# A helical minibinder against a putative nickel-responsive regulator

The target, a putative nickel-responsive regulator from the PVC group: MKKSNTTAEAGIARLSLSLPNGLAAALDGLVKDKGAASRSALVADLVRDAVTEHRSRKGRQKIAGTVTLVYDHHARNLQAKLTDLQHGAEGLIVSVMHVHLSHHDCLEVLAVRGAAHKVRTLADRLGAVRGVKHAKLTITTTAEHQGQP

The starting design, a minibinder of 92 residues: SKLDDIIEEAMEEIVDAMKKPFDALDEKILKLEEYIEALEAAGVSASSKEMREARKLLAKLLKRFDKMEDEFEDALEAYLAFVRAKRRRANQ

Here is the predicted structure of the unmutated complex.
């Protein structure tokens, strides 16, 4: 006999997906390279990872990590907008590293620490600034990350 | 387009307006947590009326925080989805 209040585990939903041809081929390559049992198994793992990451960026749990930005410093009002967002994030940003990659591209890495919802919001807002080409929040491992469903 | 720029700005303003009371609630929760910690450090029993009332209030504020977080995230996600769609059109 299993758990008393049996989990309300749903059966399997059937889904149809359309992907660009190049991406579909890349997915099949990943299935083979990772030794996944099937395309569906790999996709389930990828979705599970994405949902878990999304949940770890919520709530008041303290987290640490980095926000990596690549932006075109010539974009209109970009520097003022970045400065405003960073001022509103006082206490979250531990340090900043600037690297000039080219005439048009700057790399900026923000070391961040604070409540998960605040850190996630900062990263998302920075990524939405016109002229920002890339923005990625990387969360360092915490006890909350381990053991999440 | 000019309409896309207007919509994006309006959505950003909505997100900004929702962020302020959400952050204010988070600050109130932090202060209440510090108060409860101070009571514990002073040896106040977990079963005392003062502790029970403080923890009851904390539970109410955390529930409100969860609701406000959901509402804020919905607005933020809508804004981000719009920005991403706008960028995809610009790259075509």
């Amino acid at each position: 006999m299993k758990k008393s209040n049996t989990t309300a585990e749903a059966g399997i939903a059937r889904l149809s997906l359309s992907l660009p041809n190049g991406l579909a081929a890349a997915l099949d390559g990943l299935v083979k390279d990772k030794g996944a049992a099937s395309r569906s198994a790999l996709v389930a793992d990828l979705v599970r990872d994405a949902v878990t990451e999304h949940r770890s960026r919520k709530g008041r749990q303290k987290i640490a990590g980095t926000v990596t930005l690549v932006y075109d410093h010539h974009a209109r009002n970009l520097q003022a907008k970045l400065t405003d967002l960073q001022h509103g994030a006082e206490g979250l940003i531990v340090s900043v590293m600037h690297v000039h990659l080219s005439h048009h591209d700057c790399l900026e890495v923000l070391a961040v620490r604070g409540a998960a919802h605040k850190v996630r919001t900062l990263a998302d807002r920075l990524g939405a600034v016109r002229g920002v080409k890339h923005a990625k929040l990387t969360i360092t491992t915490t006890a909350e990350h381990q053991g999440q469903p | 387009s000019k309409l896309d720029d207007i919509i994006e700005e309006a959505m950003e303003e909505i997100v900004d307006a929702m962020k302020k009371p959400f952050d204010a609630l988070d600050e109130k929760i932090l202060k209440l947590e510090e108060y409860i910690e101070a009571l514990e450090a002073a040896g106040v029993s977990a079963s005392s009326k003062e502790m029970r009332e403080a923890r009851k209030l904390l539970a109410k504020l955390l529930k409100r925080f969860d609701k406000m977080e959901d509402e804020f995230e919905d607005a933020l996600e809508a804004y981000l989805a719009f920005v991403r769609a706008k960028r995809r059109r610009a790259n075509q």

The site centres on a target helix carrying H117, K118, R120, T121, D124, R125, G127 and A128. The target loop from K58 to R60 borders one end, and the loop holding V129, R130 and V132 follows the other. The binder covers this largely basic surface with two helices. Helix 1 offers mostly acidic side chains, while helix 2 mixes hydrophobic and charged ones.

All structures and effects described here come from computation, and none has been confirmed by experiment. Each step makes an edit to the reference, the best design so far, which at first is the starting design.

## Helix 2 and the two ends of the site

Step 1 makes the edit F65L, and predicted affinity falls steeply. In the reference, the binder's F65 rests against target G59, R60 and H117, where loop and helix meet. The leucine variant cannot be placed on the target with confidence. Leucine is also hydrophobic, so the size or flat face of the ring probably matters.

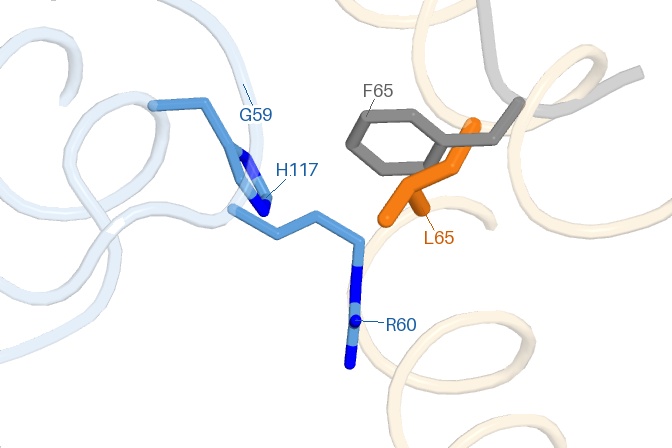
F65L overlaid on the reference pose, with the old side chain in gray, the new one in orange and target G59, R60 and H117 in blue. Only one of the repeated predictions is pictured each time, with dashes for its possible hydrogen bonds; a bond that most other predictions lack is treated as absent in the text.

In step 2, L80E is expected to hurt binding badly. The binder's L80 lies against target D124, and with glutamate there the modelled complex becomes uncertain. A likely cause is that the edit replaces a nonpolar contact with a negative charge beside an aspartate.

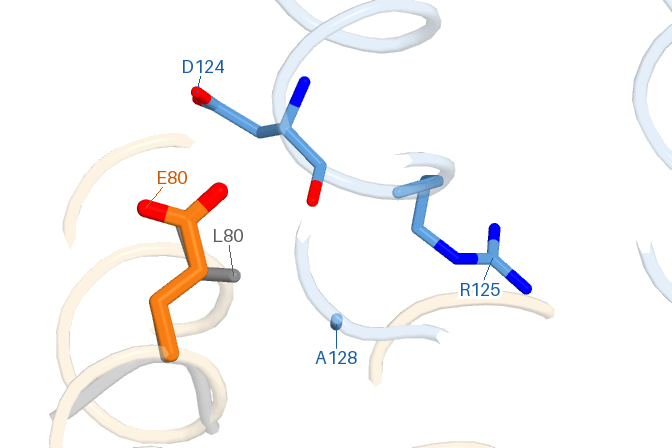
L80E on the reference pose, beside target D124, R125 and A128.

The F65D variant of step 3 is predicted to bind far more weakly. No reliable binding mode emerges once the ring leaves target G59, R60 and H117. Aspartate might in principle pair with R60, but a short charged group apparently cannot stand in for a broad packing surface.

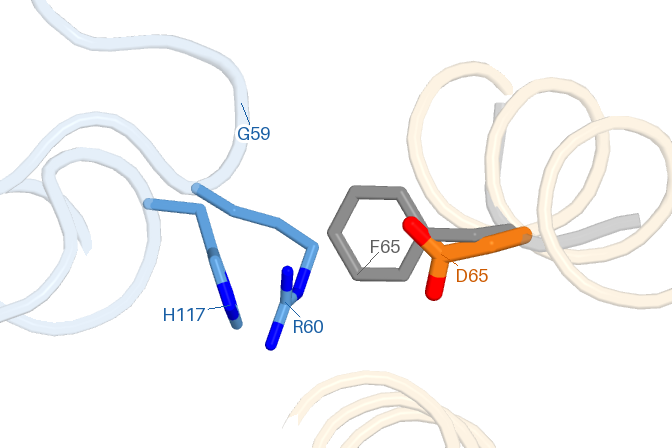
F65D superimposed on the reference pose, with target G59, R60 and H117.

With R87T in step 4, predicted affinity falls. The binder's R87 hydrogen-bonds to the backbone of target G127, V129 and V132, where the helix gives way to a loop. Such places often expose carbonyl oxygens, which suit arginine. Threonine is probably too short to reach them, though the variant's placement is uncertain.

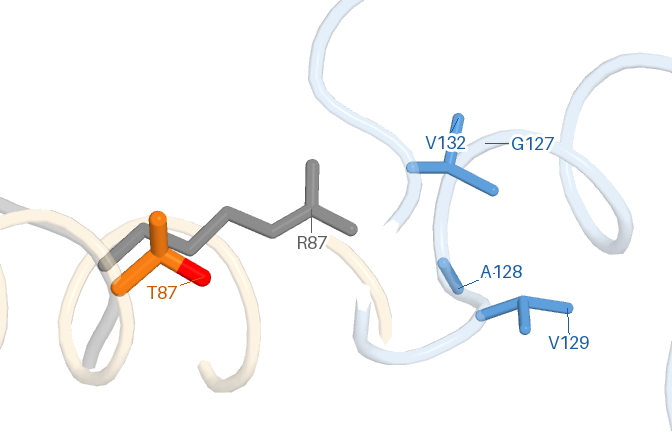
R87T on the reference pose, near target G127, A128, V129 and V132.

Step 5 introduces F72Q, at a large cost in predicted affinity. The binder's F72 covers target T121 in the middle of the site, and the glutamine variant has no dependable fit. Threonine offers a methyl group as well as a hydroxyl, and a ring plausibly shields that patch better than an amide does.

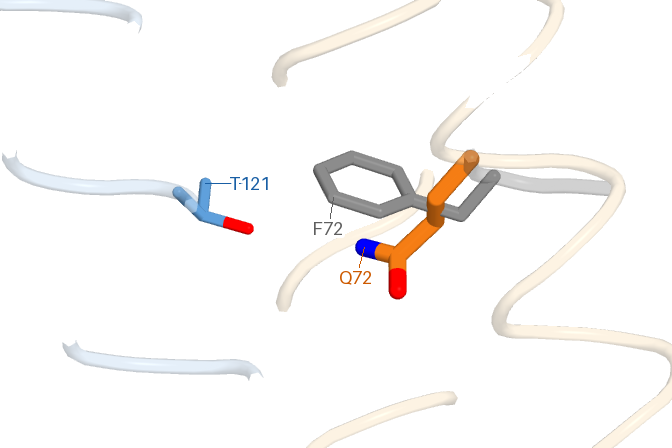
F72Q beside target T121.

R87W, in step 6, is expected to hurt binding greatly. The arginine that bonds to the target backbone at G127, V129 and V132 is gone, and the complex is poorly defined. Tryptophan is large but rigid and uncharged, which suggests that bulk cannot replace arginine's flexible reach and hydrogen-bond donors.

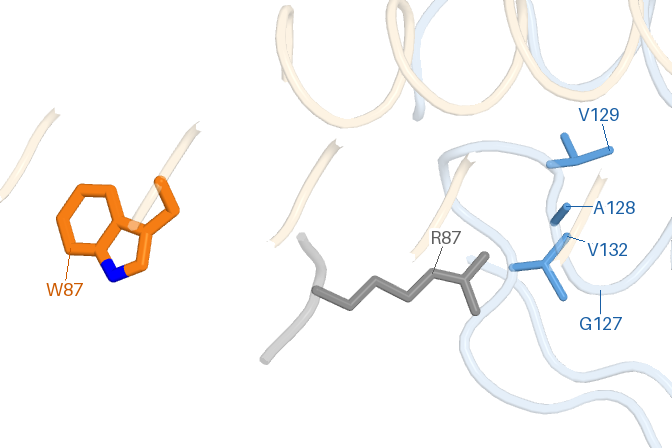
R87W laid over the reference pose, with target G127, A128, V129 and V132.

Step 7 shortens an acid with E69D, and predicted affinity drops sharply. The binder's E69 accepts a hydrogen bond from the backbone of target G59, whereas the variant yields no trustworthy contacts. The charge is unchanged, so the missing methylene is the likely cause: a backbone partner has little freedom to move toward a shorter side chain.

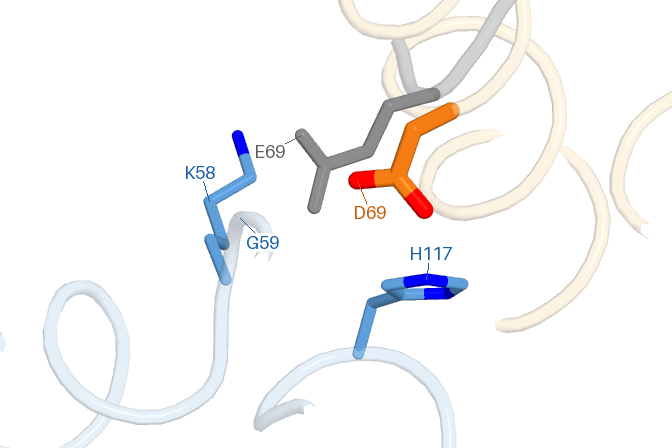
E69D on the reference pose, next to target K58, G59 and H117.

## Along the target helix and its neighbouring loop

Step 8 places D16L on helix 1, and the variant is predicted to bind much more weakly. The binder's D16 forms a salt bridge with target R125. Leucine offers that arginine no charged partner, which may be why the binder no longer has a well-defined position.

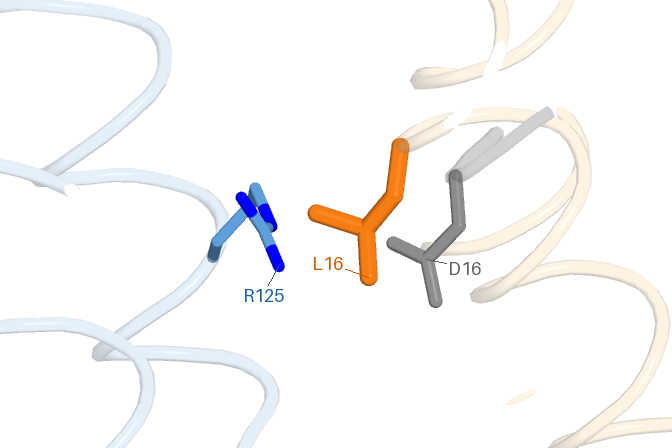
D16L facing target R125.

Predicted affinity falls a long way with F65Q in step 9. The binder's ring is again removed from target G59, R60 and H117, and the docking is doubtful. Aliphatic, acidic and neutral polar replacements all fare poorly, pointing to a preference for aromatic packing at this junction.

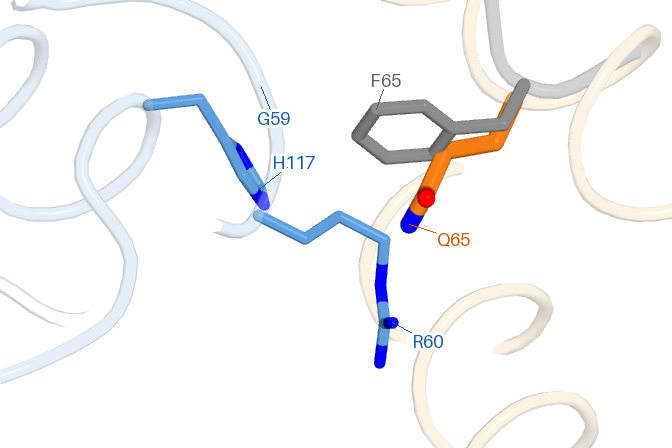
F65Q overlaid on the reference pose, among target G59, R60 and H117.

Step 10 makes the edit K19Q, and predicted affinity rises steeply. On binder helix 1, K19 only grazes target T121, whereas Q19 hydrogen-bonds to target R125. The edit probably helps both by adding that bond and by withdrawing a positive charge from a basic surface. The K19Q design becomes the reference.

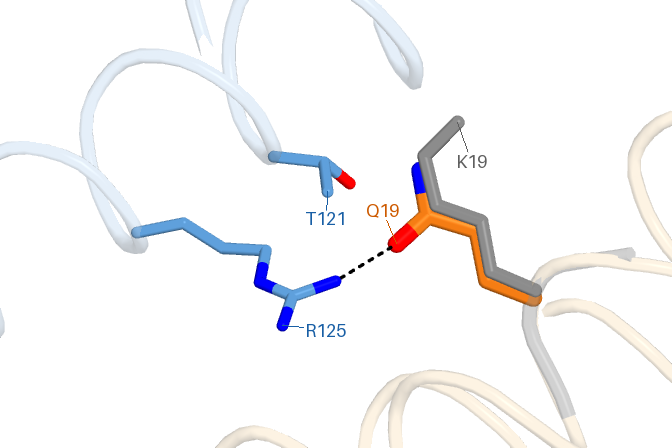
K19Q with target T121 and R125.

In step 11, D23L is expected to hurt binding. The binder's D23 sits at the edge of contact with target H117 and K118, while L23 settles against K118. The added packing does not pay, perhaps because an acid complements the nearby lysine even without a direct salt bridge.

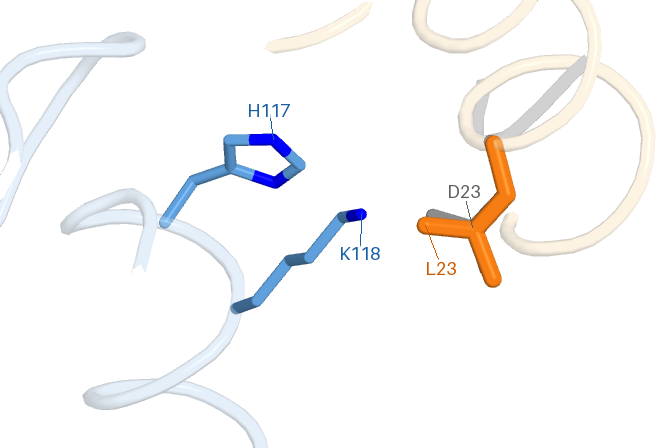
D23L next to target H117 and K118.

The F72N variant of step 12 is predicted to bind far more weakly. It gives up the binder's ring over target T121 and has no convincing bound arrangement. As with glutamine, a polar amide seems a poor substitute for a large nonpolar surface, even with Q19 present.

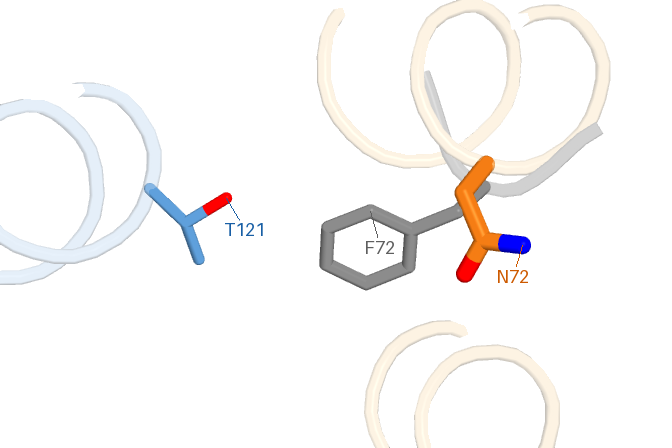
F72N alongside target T121.

## Helix 2 across the centre and toward the R130 loop

With L76V in step 13, predicted affinity falls. The binder's L76 lightly brushes target T121, D124 and R125. In the variant, V76 packs against D124, and binder L80 gains contact with target A128. These gains do not explain the result, though valine's shorter reach and lower helix propensity may contribute.

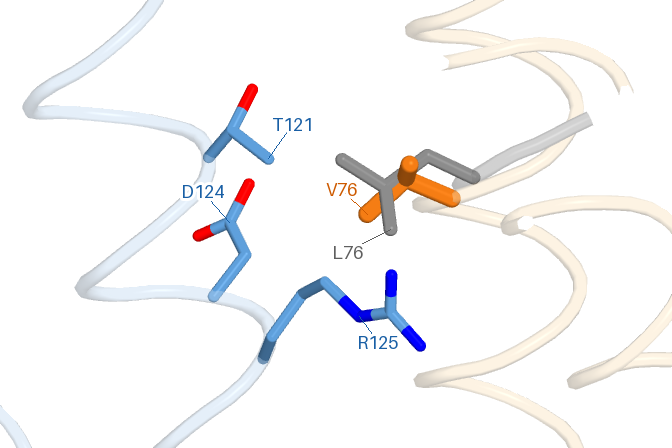
L76V opposite target T121, D124 and R125.

Step 14 brings K86I, which is expected to hurt binding severely. The binder's K86 lies near target R130, a pairing of like charges, yet replacing it leaves the modelled complex unreliable. The contacts do not account for this loss. An apparent repulsion is therefore weak evidence that a residue can be replaced.

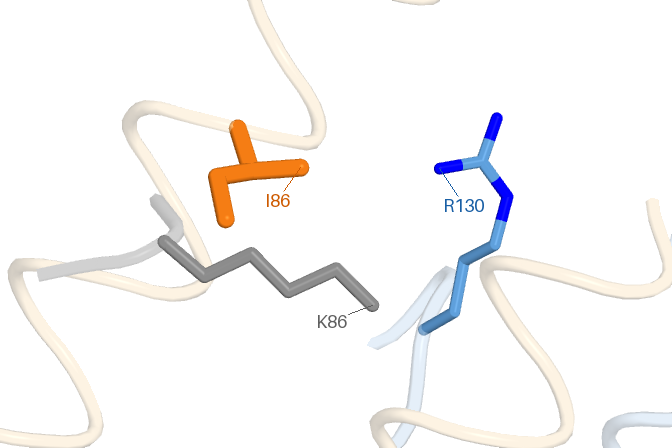
K86I near target R130.

For Y79K in step 15, predicted affinity is far below that of the reference. The binder's Y79 lies over target A128, whose small side chain leaves room for a ring. The lysine variant cannot be positioned with certainty. It probably both loses this cover and adds positive charge against an already basic site.

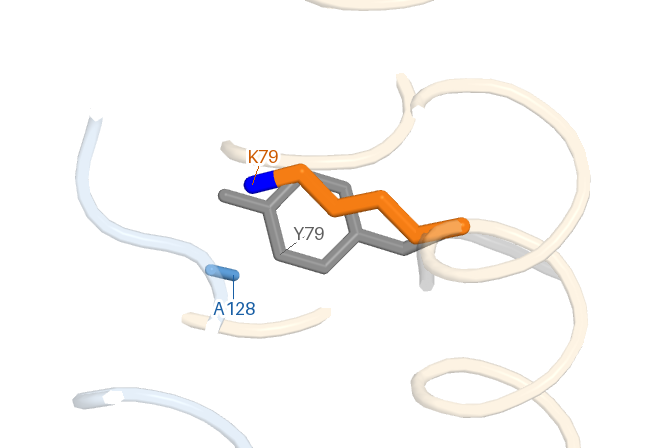
Y79K superimposed on the reference pose, with target A128.

The E73F variant of step 16 is predicted to bind more tightly. The binder's E73 leans on target K58 and forms salt bridges with K58 and R120, whereas F73 lies against target H117, R120 and T121. Elsewhere, binder L76 gains packing with target D124, and binder L80 with target G127 and A128, while binder E12 loses its salt bridge to target R125. Closer packing along the target helix appears to outweigh the lost ion pairs, which can be worth little when exposed to water. F73 joins Q19 in the reference.

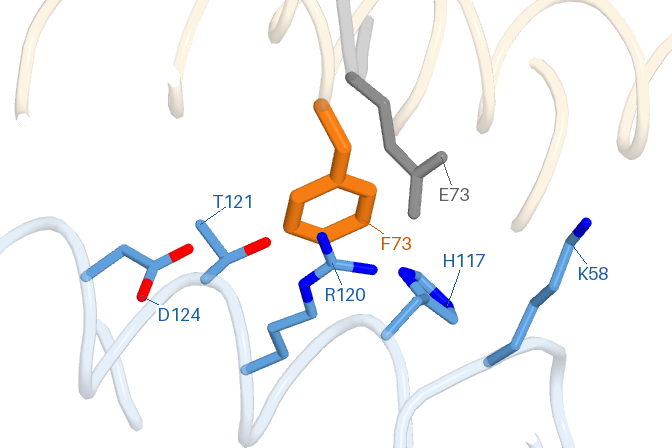
E73F amid target K58, H117, R120, T121 and D124.

In step 17, L76M is expected to help binding. The binder's L76 now rests on target T121 and D124, and M76 shifts that contact to D124 and R125, while binder L80 loses contact with target G127. Methionine is longer and more flexible than leucine or valine, and may fit better along the carbon portions of these charged side chains. M76 is carried forward into the reference.

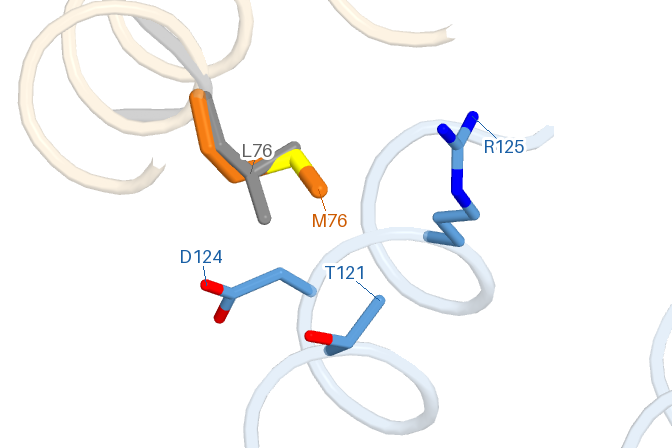
L76M with target T121, D124 and R125.

Step 18 introduces L80Y, and predicted affinity falls. The binder's L80 touches target D124 and A128, whereas Y80 keeps A128 and exchanges D124 for G127. Taken with the glutamate variant, this suggests that a medium-sized nonpolar side chain suits the space better than a charge or a bulky polar ring.

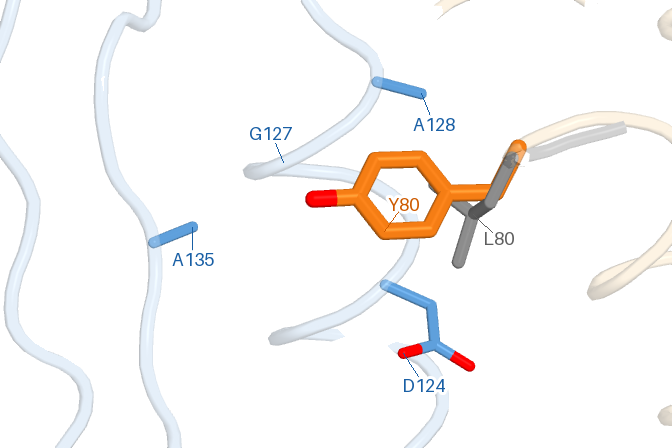
L80Y beside target D124, G127, A128 and A135.

## The interface as a whole

The best design of the series carries K19Q, E73F and L76M, and is predicted to bind far more tightly than the starting design.

Its sequence is: SKLDDIIEEAMEEIVDAMQKPFDALDEKILKLEEYIEALEAAGVSASSKEMREARKLLAKLLKRFDKMEDEFFDAMEAYLAFVRAKRRRANQ

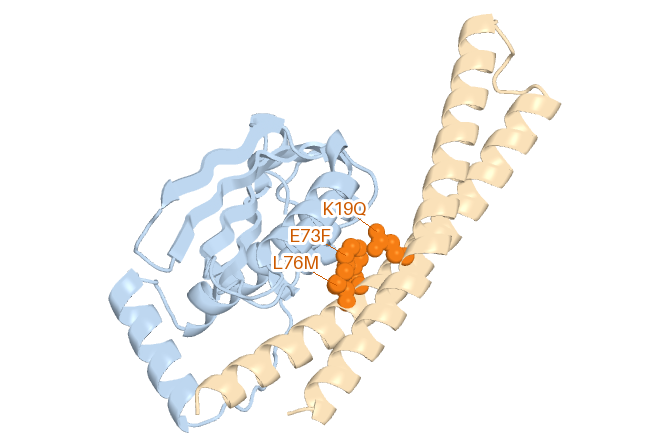
The whole final complex, with the target in pale blue, the binder in pale orange and the side chains from K19Q, E73F and L76M as orange spheres.

The predictions favor a hydrophobic stripe on binder helix 2. Aromatic rings suit position 65 at the junction of target G59, R60 and H117, positions 72 and 73 around target T121, and position 79 over target A128. Flexible methionine at 76 and leucine at 80 complete the cover around target D124.

Around this stripe, they favor polar groups with the reach to meet their partners: binder E69 and R87 for the target backbone at either end, and binder D16 and a neutral Q19 for target R125. The binder acids D5, E8, E12, D26, E33 and D70 also form modelled salt bridges, although no step tests their worth.

The edits to avoid, by these predictions, are those that replace the rings with smaller or polar groups, shorten the side chains at binder positions 69, 76 or 87, or put bulky rings at 80 or 87. Lysine at 19 or 79 and glutamate at 80 are also disfavored. Added hydrophobic surface is expected to help over the centre of the target helix, at position 73, while binder D16, D23 and K86 fare better with their charges kept.